Designing a minibinder for small nuclear ribonucleoprotein E

A phenylalanine on a helix is the landmark of this site on the target, small nuclear ribonucleoprotein E. Around it lie hydrophobic and amide side chains, with charged residues on the neighboring strands and loops. None of the binders here has been made or tested, so their structures and binding outcomes are all predictions.

Target sequence: MSGKKQQKVVIPPINLIFQYLQKQCKVYIWLYEQIDFRIEGKIRGFDEFMNVVVDEAYEISSKDGTRSEIGRILLKGDNITLISSLES

Starting minibinder, 89 residues: DNLLERLVRALRERGFDEELIEAIERFVENGDEKALEEVKKYIRENRDKILELLKELYKKDEDPFYLLMAFYSLAFGLGTSEIFEEINQ

Structure prediction before any mutation:
């Protein structure tokens, strides 16, 4: 087996997204065809199209971990490939 | 101390049914999809009462606002921008 490819779409079940929201835990969000950085922040809202409002958001460089503050943003569901929790 | 506990408290204080509260808890905690449909139906049947609670939570900068907003969005098929317009009207 060759090594795993990047950018597989792994979206958690909707109840897990609700749990992330209600716990106000920090998440990482990876975007389609963007491996140079990830978004870190708290989910504050979402809809049936998986558009997601992220607050306290930072852009985290994959190269060196540099954090760039971006505040509150809306991420279009079509661009999200992975959401994972930083907390258990 | 999480948003679910705070939302449940807000709902009880305003006399919402325990059936709604139990359905919210079943969905969020266990992924019970039938419970989600029950929550959505209740929200659709009580639109004005729920919308008023959303406005109150938003004005107070209360964290349960976000959780309730997500359920409201699913119930009405609305995007986040549309919901903010409704609560700011």
């Amino acid at each position: 087996m060759s090594g795993k490819k990047q950018q597989k779409v792994v979206i958690p079940p909707i109840n897990l997204i609700f749990q992330y929201l209600q716990k106000q835990c920090k998440v990482y969000i990876w975007l389609y065809e963007q491996i140079d950085f990830r978004i870190e922040g708290k989910i504050r809202g979402f809809d049936e199209f998986m558009n997601v409002v992220v607050d306290e958001a930072y852009e985290i460089s994959s190269k060196d971990g540099t954090r760039s503050e971006i505040g509150r943003i809306l991420l279009k569901g079509d661009n999200i490939t992975l959401i994972s929790s930083l907390e258990s | 101390d999480n948003l679910l506990e705070r939302l449940v408290r807000a709902l009880r204080e305003r006399g919402f049914d325990e059936e709604l509260i139990e359905a919210i808890e079943r969905f969020v905690e266990n992924g019970d999809e039938k419970a989600l449909e029950e929550v959505k139906k209740y929200i659709r049947e009580n639109r004005d009462k729920i919308l008023e609670l959303l406005k109150e939570l938003y004005k107070k900068d209360e964290d349960p606002f976000y959780l309730l907003m997500a359920f409201y969005s699913l119930a009405f098929g609305l995007g986040t921008s549309e919901i903010f317009e409704e609560i700011n009207q």

That phenylalanine is target F18. The starting binder meets it with F27 from helix 2 and with L67, A70, F71 and L74 from helix 5, while helix 1 lies against target L21, Q22 and Q24. Each candidate makes substitutions in the best binder so far, called the reference, and is compared with it.

Which better describes the F27→V/G31→M candidate: a stronger predicted binder than the reference, or a weaker one? A weaker one. Binder F27 rests against target I14, N15 and F18, while loop residue G31 only grazes target N15. The candidate has no reliable bound pose. Valine probably covers less of the target helix than the ring does, though the added bulk of methionine could also contribute.

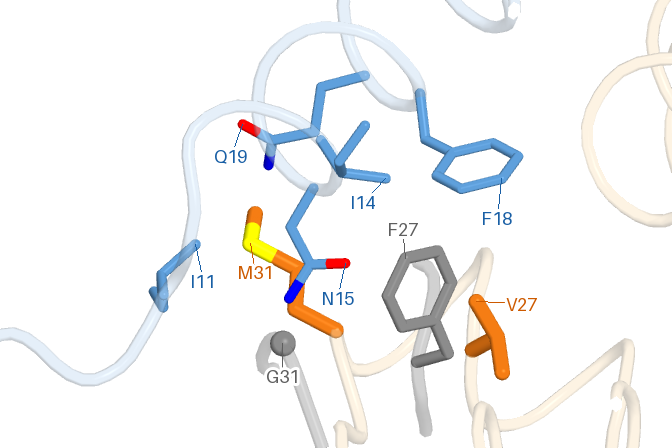
F27→V/G31→M near target I14, N15, F18 and Q19, with old side chains gray, new ones orange and target residues blue. Each close-up shows one of several predicted models, with close polar atoms joined by dashes; the discussion ignores those that don't recur across predictions.

Might the G79→H candidate be expected to bind the target more poorly? No; predicted binding is similar. In a binder loop, G79 hardly reaches target D47, whereas histidine lies against target F49 and hydrogen-bonds to target N51. These added contacts bring no evident benefit, and the substitution is not kept.

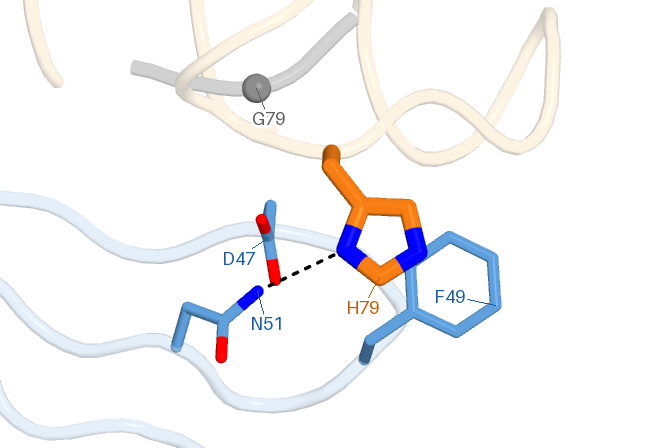
G79→H beside target D47, F49 and N51.

Which is the word for the predicted binding of F27→Y/L74→I: stronger or weaker? Neither; it is about equal. Binder Y27 keeps a ring against target N15 and F18 and adds hydrogen bonding with N15, but loses touch with target I14. On helix 5, isoleucine meets target F18 and E48 just as leucine does. Both conservative changes seem tolerated, although their effects could offset each other, and the reference stays.

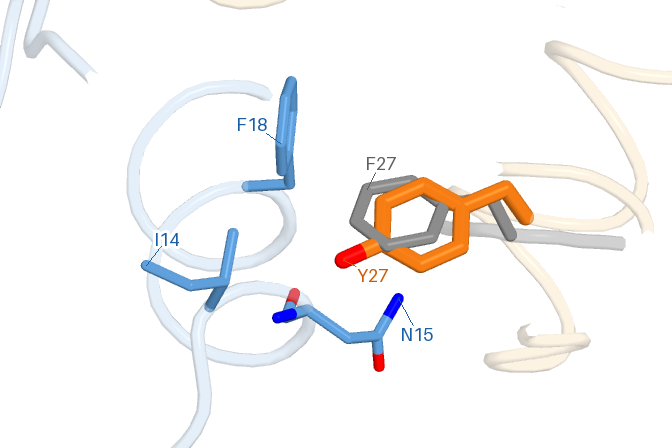
F27→Y beside target I14, N15 and F18.

Does F27→P make this a weaker binder in the predictions? Yes, much weaker. The ring that covers target I14, N15 and F18 is gone, and the binder can no longer be placed with confidence. Proline also lacks the backbone amide hydrogen that a helix uses, so it may distort binder helix 2.

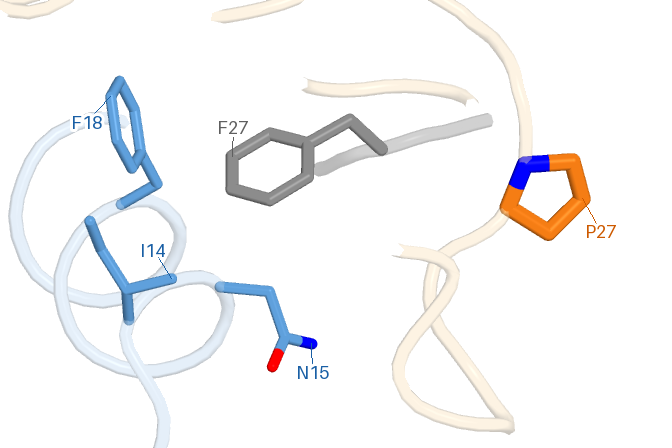
F27→P overlaid on the reference pose, with target I14, N15 and F18.

Is the F71→E candidate better described as a stronger or a weaker binder than the reference? A far weaker one, as modelled. In the reference, F71 on helix 5 meets target F18, one aromatic ring against another. No dependable pose emerges with glutamate, probably because a charge is costly to bury against a nonpolar ring.

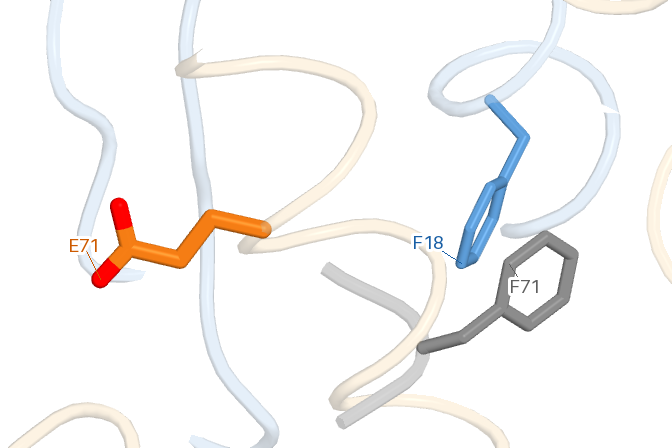
F71→E overlaid on the reference pose, with target F18.

Might L67→G/S73→D be expected to bind more poorly? Yes, poorer binding is expected. On helix 5, L67 touches target F18 and L21, and S73 touches target D47. The candidate's own contacts are uncertain. Glycine removes a hydrophobic side chain and can loosen a helix, while aspartate may repel target D47, so either could explain the loss.

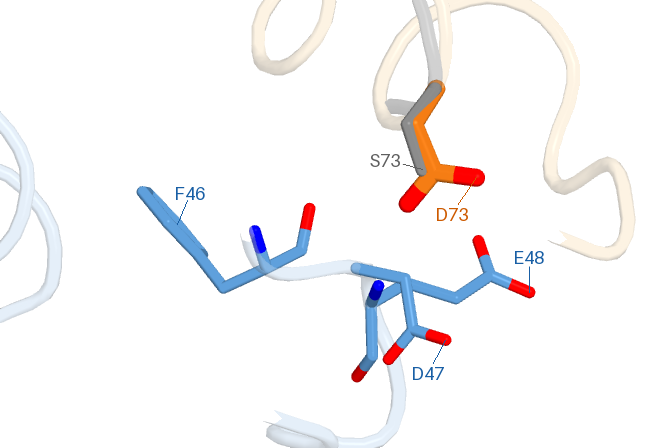
S73→D overlaid on the reference pose, with target F46, D47 and E48.

Stronger or weaker: which fits the predicted binding of L4→K? Weaker. L4 on binder helix 1 leans on target Q22, and the lysine version has no trustworthy pose. A charged, flexible side chain may hold this end of the helix in place less well than leucine does.

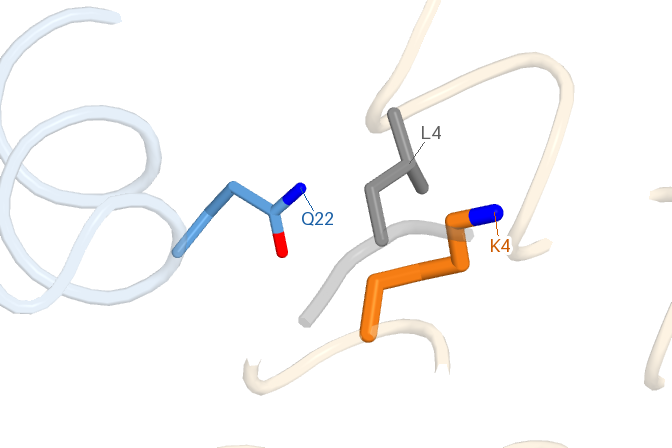
L4→K beside target Q22.

Does A70→W/G79→H weaken predicted binding? Yes, greatly. The small A70 on helix 5 fits against target F18 and F46, while binder G79 skims target D47. The candidate finds no convincing pose. Since G79→H alone makes little difference, tryptophan is the likely cause, presumably because it is too large for the space alanine occupies.

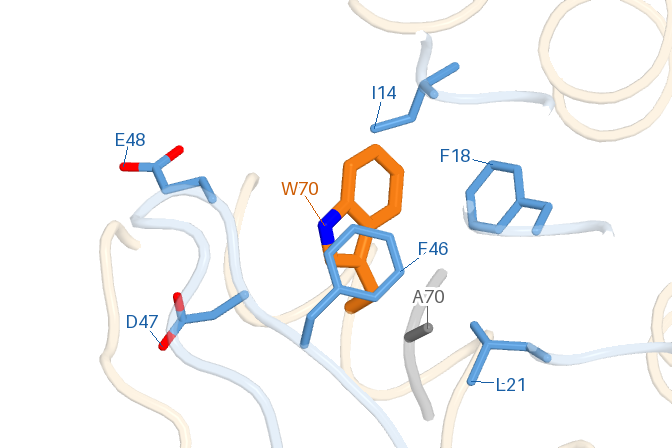
A70→W among target I14, F18, L21, F46, D47 and E48.

Which better describes L4→N/A70→W: a stronger binder than the reference, or a weaker one? A much weaker one, by prediction. Binder L4's contact with target Q22 and A70's fit against target F18 and F46 give way to an uncertain arrangement. Another large loss with tryptophan supports the idea of crowding, though the polar asparagine may add to it.

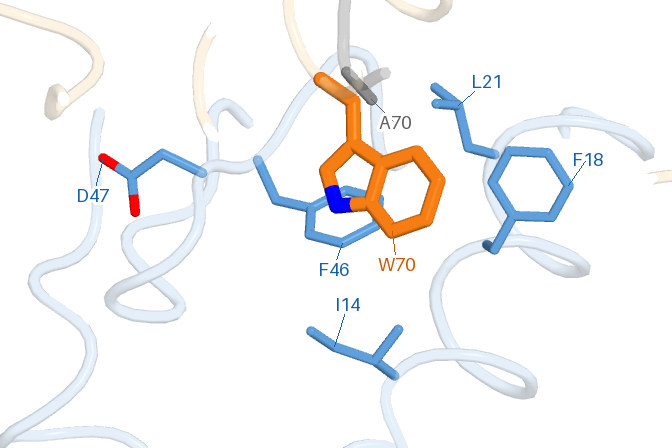
A70→W among target I14, F18, L21, F46 and D47.

Should poorer binding be expected of L3→Y/F27→R? Yes, far poorer binding is predicted. L3 on helix 1 nestles against target L21, Q22 and Q24, and binder F27 covers target I14, N15 and F18. With no reliable new pose, the causes can only be inferred: tyrosine may be too bulky, and arginine brings a charge to a largely nonpolar patch.

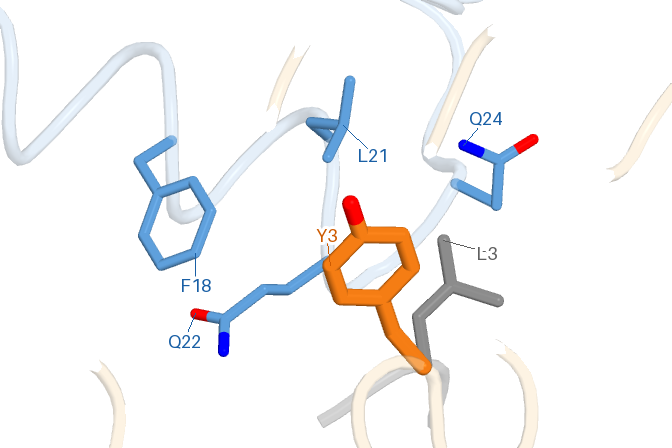
L3→Y beside target F18, L21, Q22 and Q24.

Which word suits the modelled binding of N2→S/Y66→E: stronger or weaker? Weaker, by a wide margin. N2, in the binder's opening loop, hydrogen-bonds to target Q22, while Y66 on helix 5 lies along target R44 and hydrogen-bonds to target R72. Glutamate might seem a natural partner for those arginines, yet no clear pose results. The loss of the broad ring may matter, as may serine's shorter reach.

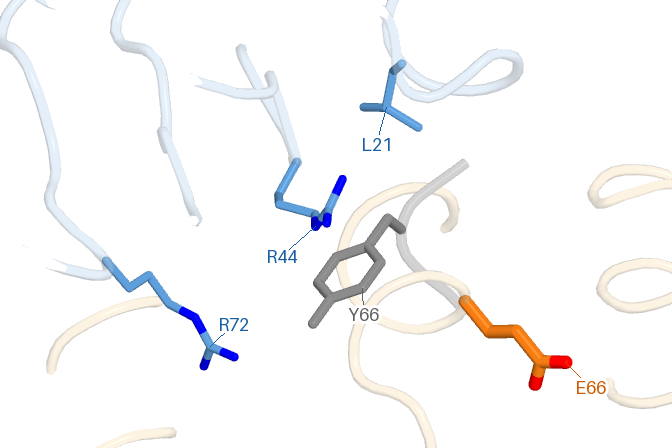
Y66→E beside target L21, R44 and R72.

Does Y66→T make the binder weaker? Yes, it is predicted to be weaker, and its placement becomes uncertain. This substitution isolates binder position 66. Threonine keeps a hydroxyl but is probably too short to cover target R44 or reach target R72, and its branching is less suited to a helix.

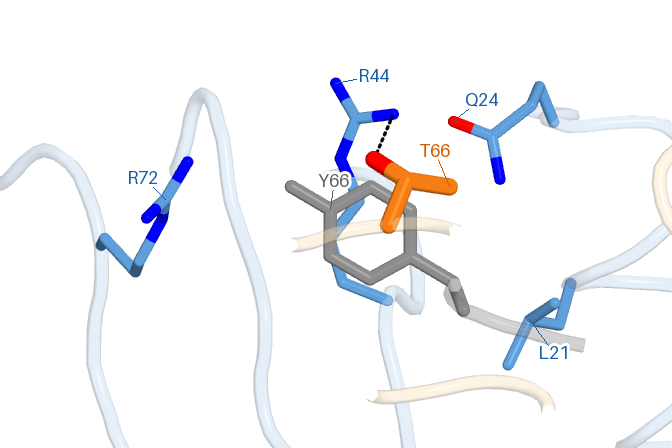
Y66→T beside target L21, Q24, R44 and R72.

Is F27→Y/D63→E a stronger predicted binder than the reference, or a weaker one? A stronger one, and it becomes the reference. On helix 5, D63 scarcely reaches target R44, but the longer glutamate forms a salt bridge with it. Binder Y27 again trades contact with target I14 for hydrogen bonding with N15, staying against F18. Elsewhere, binder E62 gains a salt bridge with target R72, while binder N2 loses its packing against target Q22 and binder V28 its backbone hydrogen bond to target Q19. The earlier even result with tyrosine points toward E63, but neither substitution is tried alone.

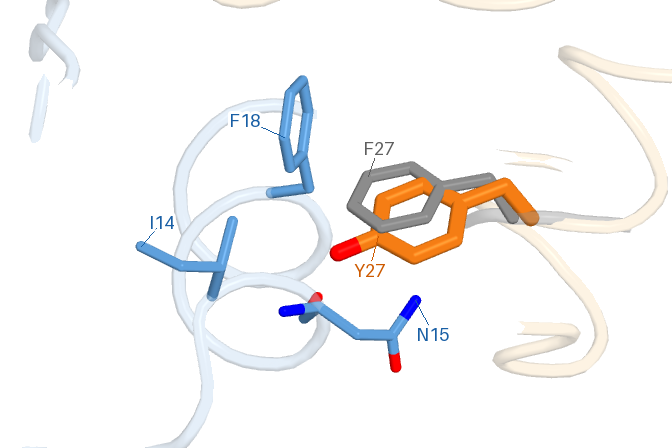
F27→Y with target I14, N15 and F18.

Might D1→P/L67→M be expected to bind more poorly? No; it is predicted to bind far better, and both substitutions pass into the new reference. On helix 5, methionine keeps leucine's contacts with target F18 and L21 and also reaches Q22. Binder L4 switches from resting against target Q22 to a backbone hydrogen bond with it. The flexible, unbranched methionine may follow the target helix more closely. Position 1, at the binder's tip, makes no lasting target contact before or after, but an indirect contribution from proline remains possible.

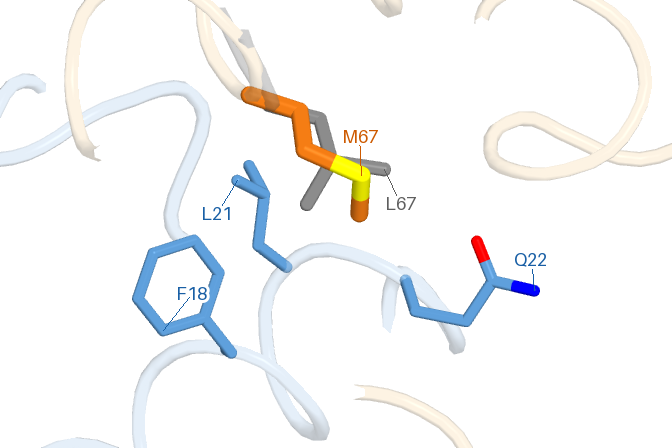
L67→M beside target F18, L21 and Q22.

Stronger or weaker: which describes the computed binding of L3→I? Stronger, so this candidate becomes the reference. Just before the change, L3 on helix 1 touches target L21 and Q22; isoleucine touches L21 and Q24. The side chains are alike in size and both hydrophobic, which suggests that branching nearer the backbone gives a better fit here.

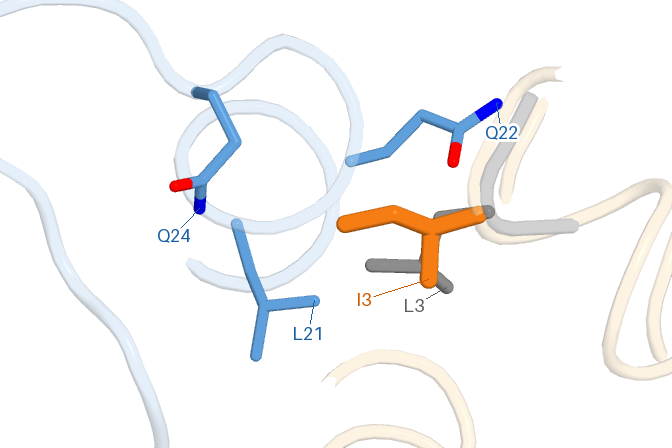
L3→I beside target L21, Q22 and Q24.

Does S73→H/G77→N make this a weaker binder? Yes, far weaker in the predictions, and it is set aside. In the reference, S73 on helix 5 sits against target D47 and hydrogen-bonds to the backbone of target E48, while binder loop residue G77 makes a backbone hydrogen bond to E48. The candidate has no dependable pose. Histidine may crowd this close approach, and asparagine may disturb a turn that glycine allows.

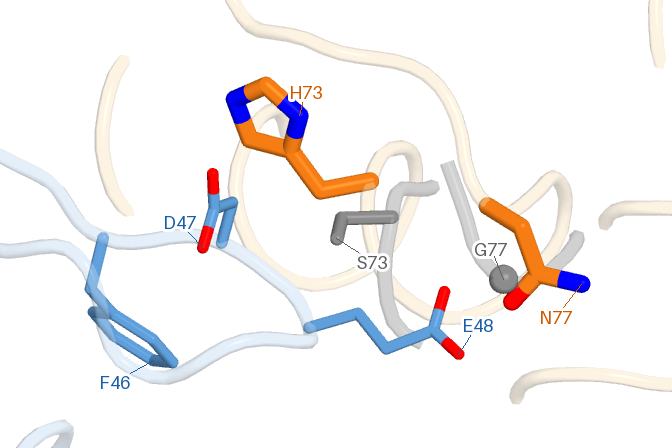
S73→H/G77→N beside target F46, D47 and E48.

The best design overall carries D1→P/L3→I/F27→Y/D63→E/L67→M. It is predicted to bind far better than the starting binder, with a confidently modelled interface.

Final sequence: PNILERLVRALRERGFDEELIEAIERYVENGDEKALEEVKKYIRENRDKILELLKELYKKDEEPFYMLMAFYSLAFGLGTSEIFEEINQ

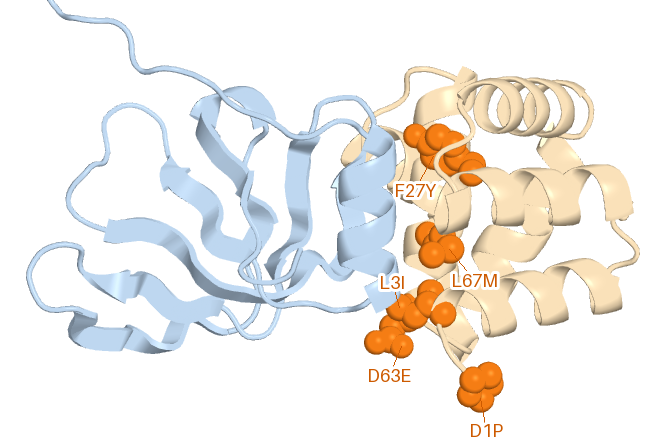
The whole final complex, with the target pale blue, the binder pale orange and the side chains that differ from the start as orange spheres.

What does this target want from a binder? The predictions favor a close hydrophobic fit around target F18, L21 and F46. On the binder, that means aromatic rings at 27 and 71, a small alanine at 70, methionine at 67 (seen only together with proline at 1), isoleucine at 3 and an aliphatic side chain at 74. Around this core, they favor leucine at 4 beside target Q22, tyrosine at 66 against target R44, and glutamates at 62 and 63 within reach of target R72 and R44. Small residues at binder 73 and 77 appear to suit the approach to target D47 and E48.

The predictions disfavor proline at binder 27, glutamate at 71, lysine at 4 and losing the ring at 66. Combined substitutions also argue against bulk at 70 and, less certainly, against valine or arginine at 27, tyrosine at 3, glycine at 67, and larger or acidic side chains facing target D47 and E48.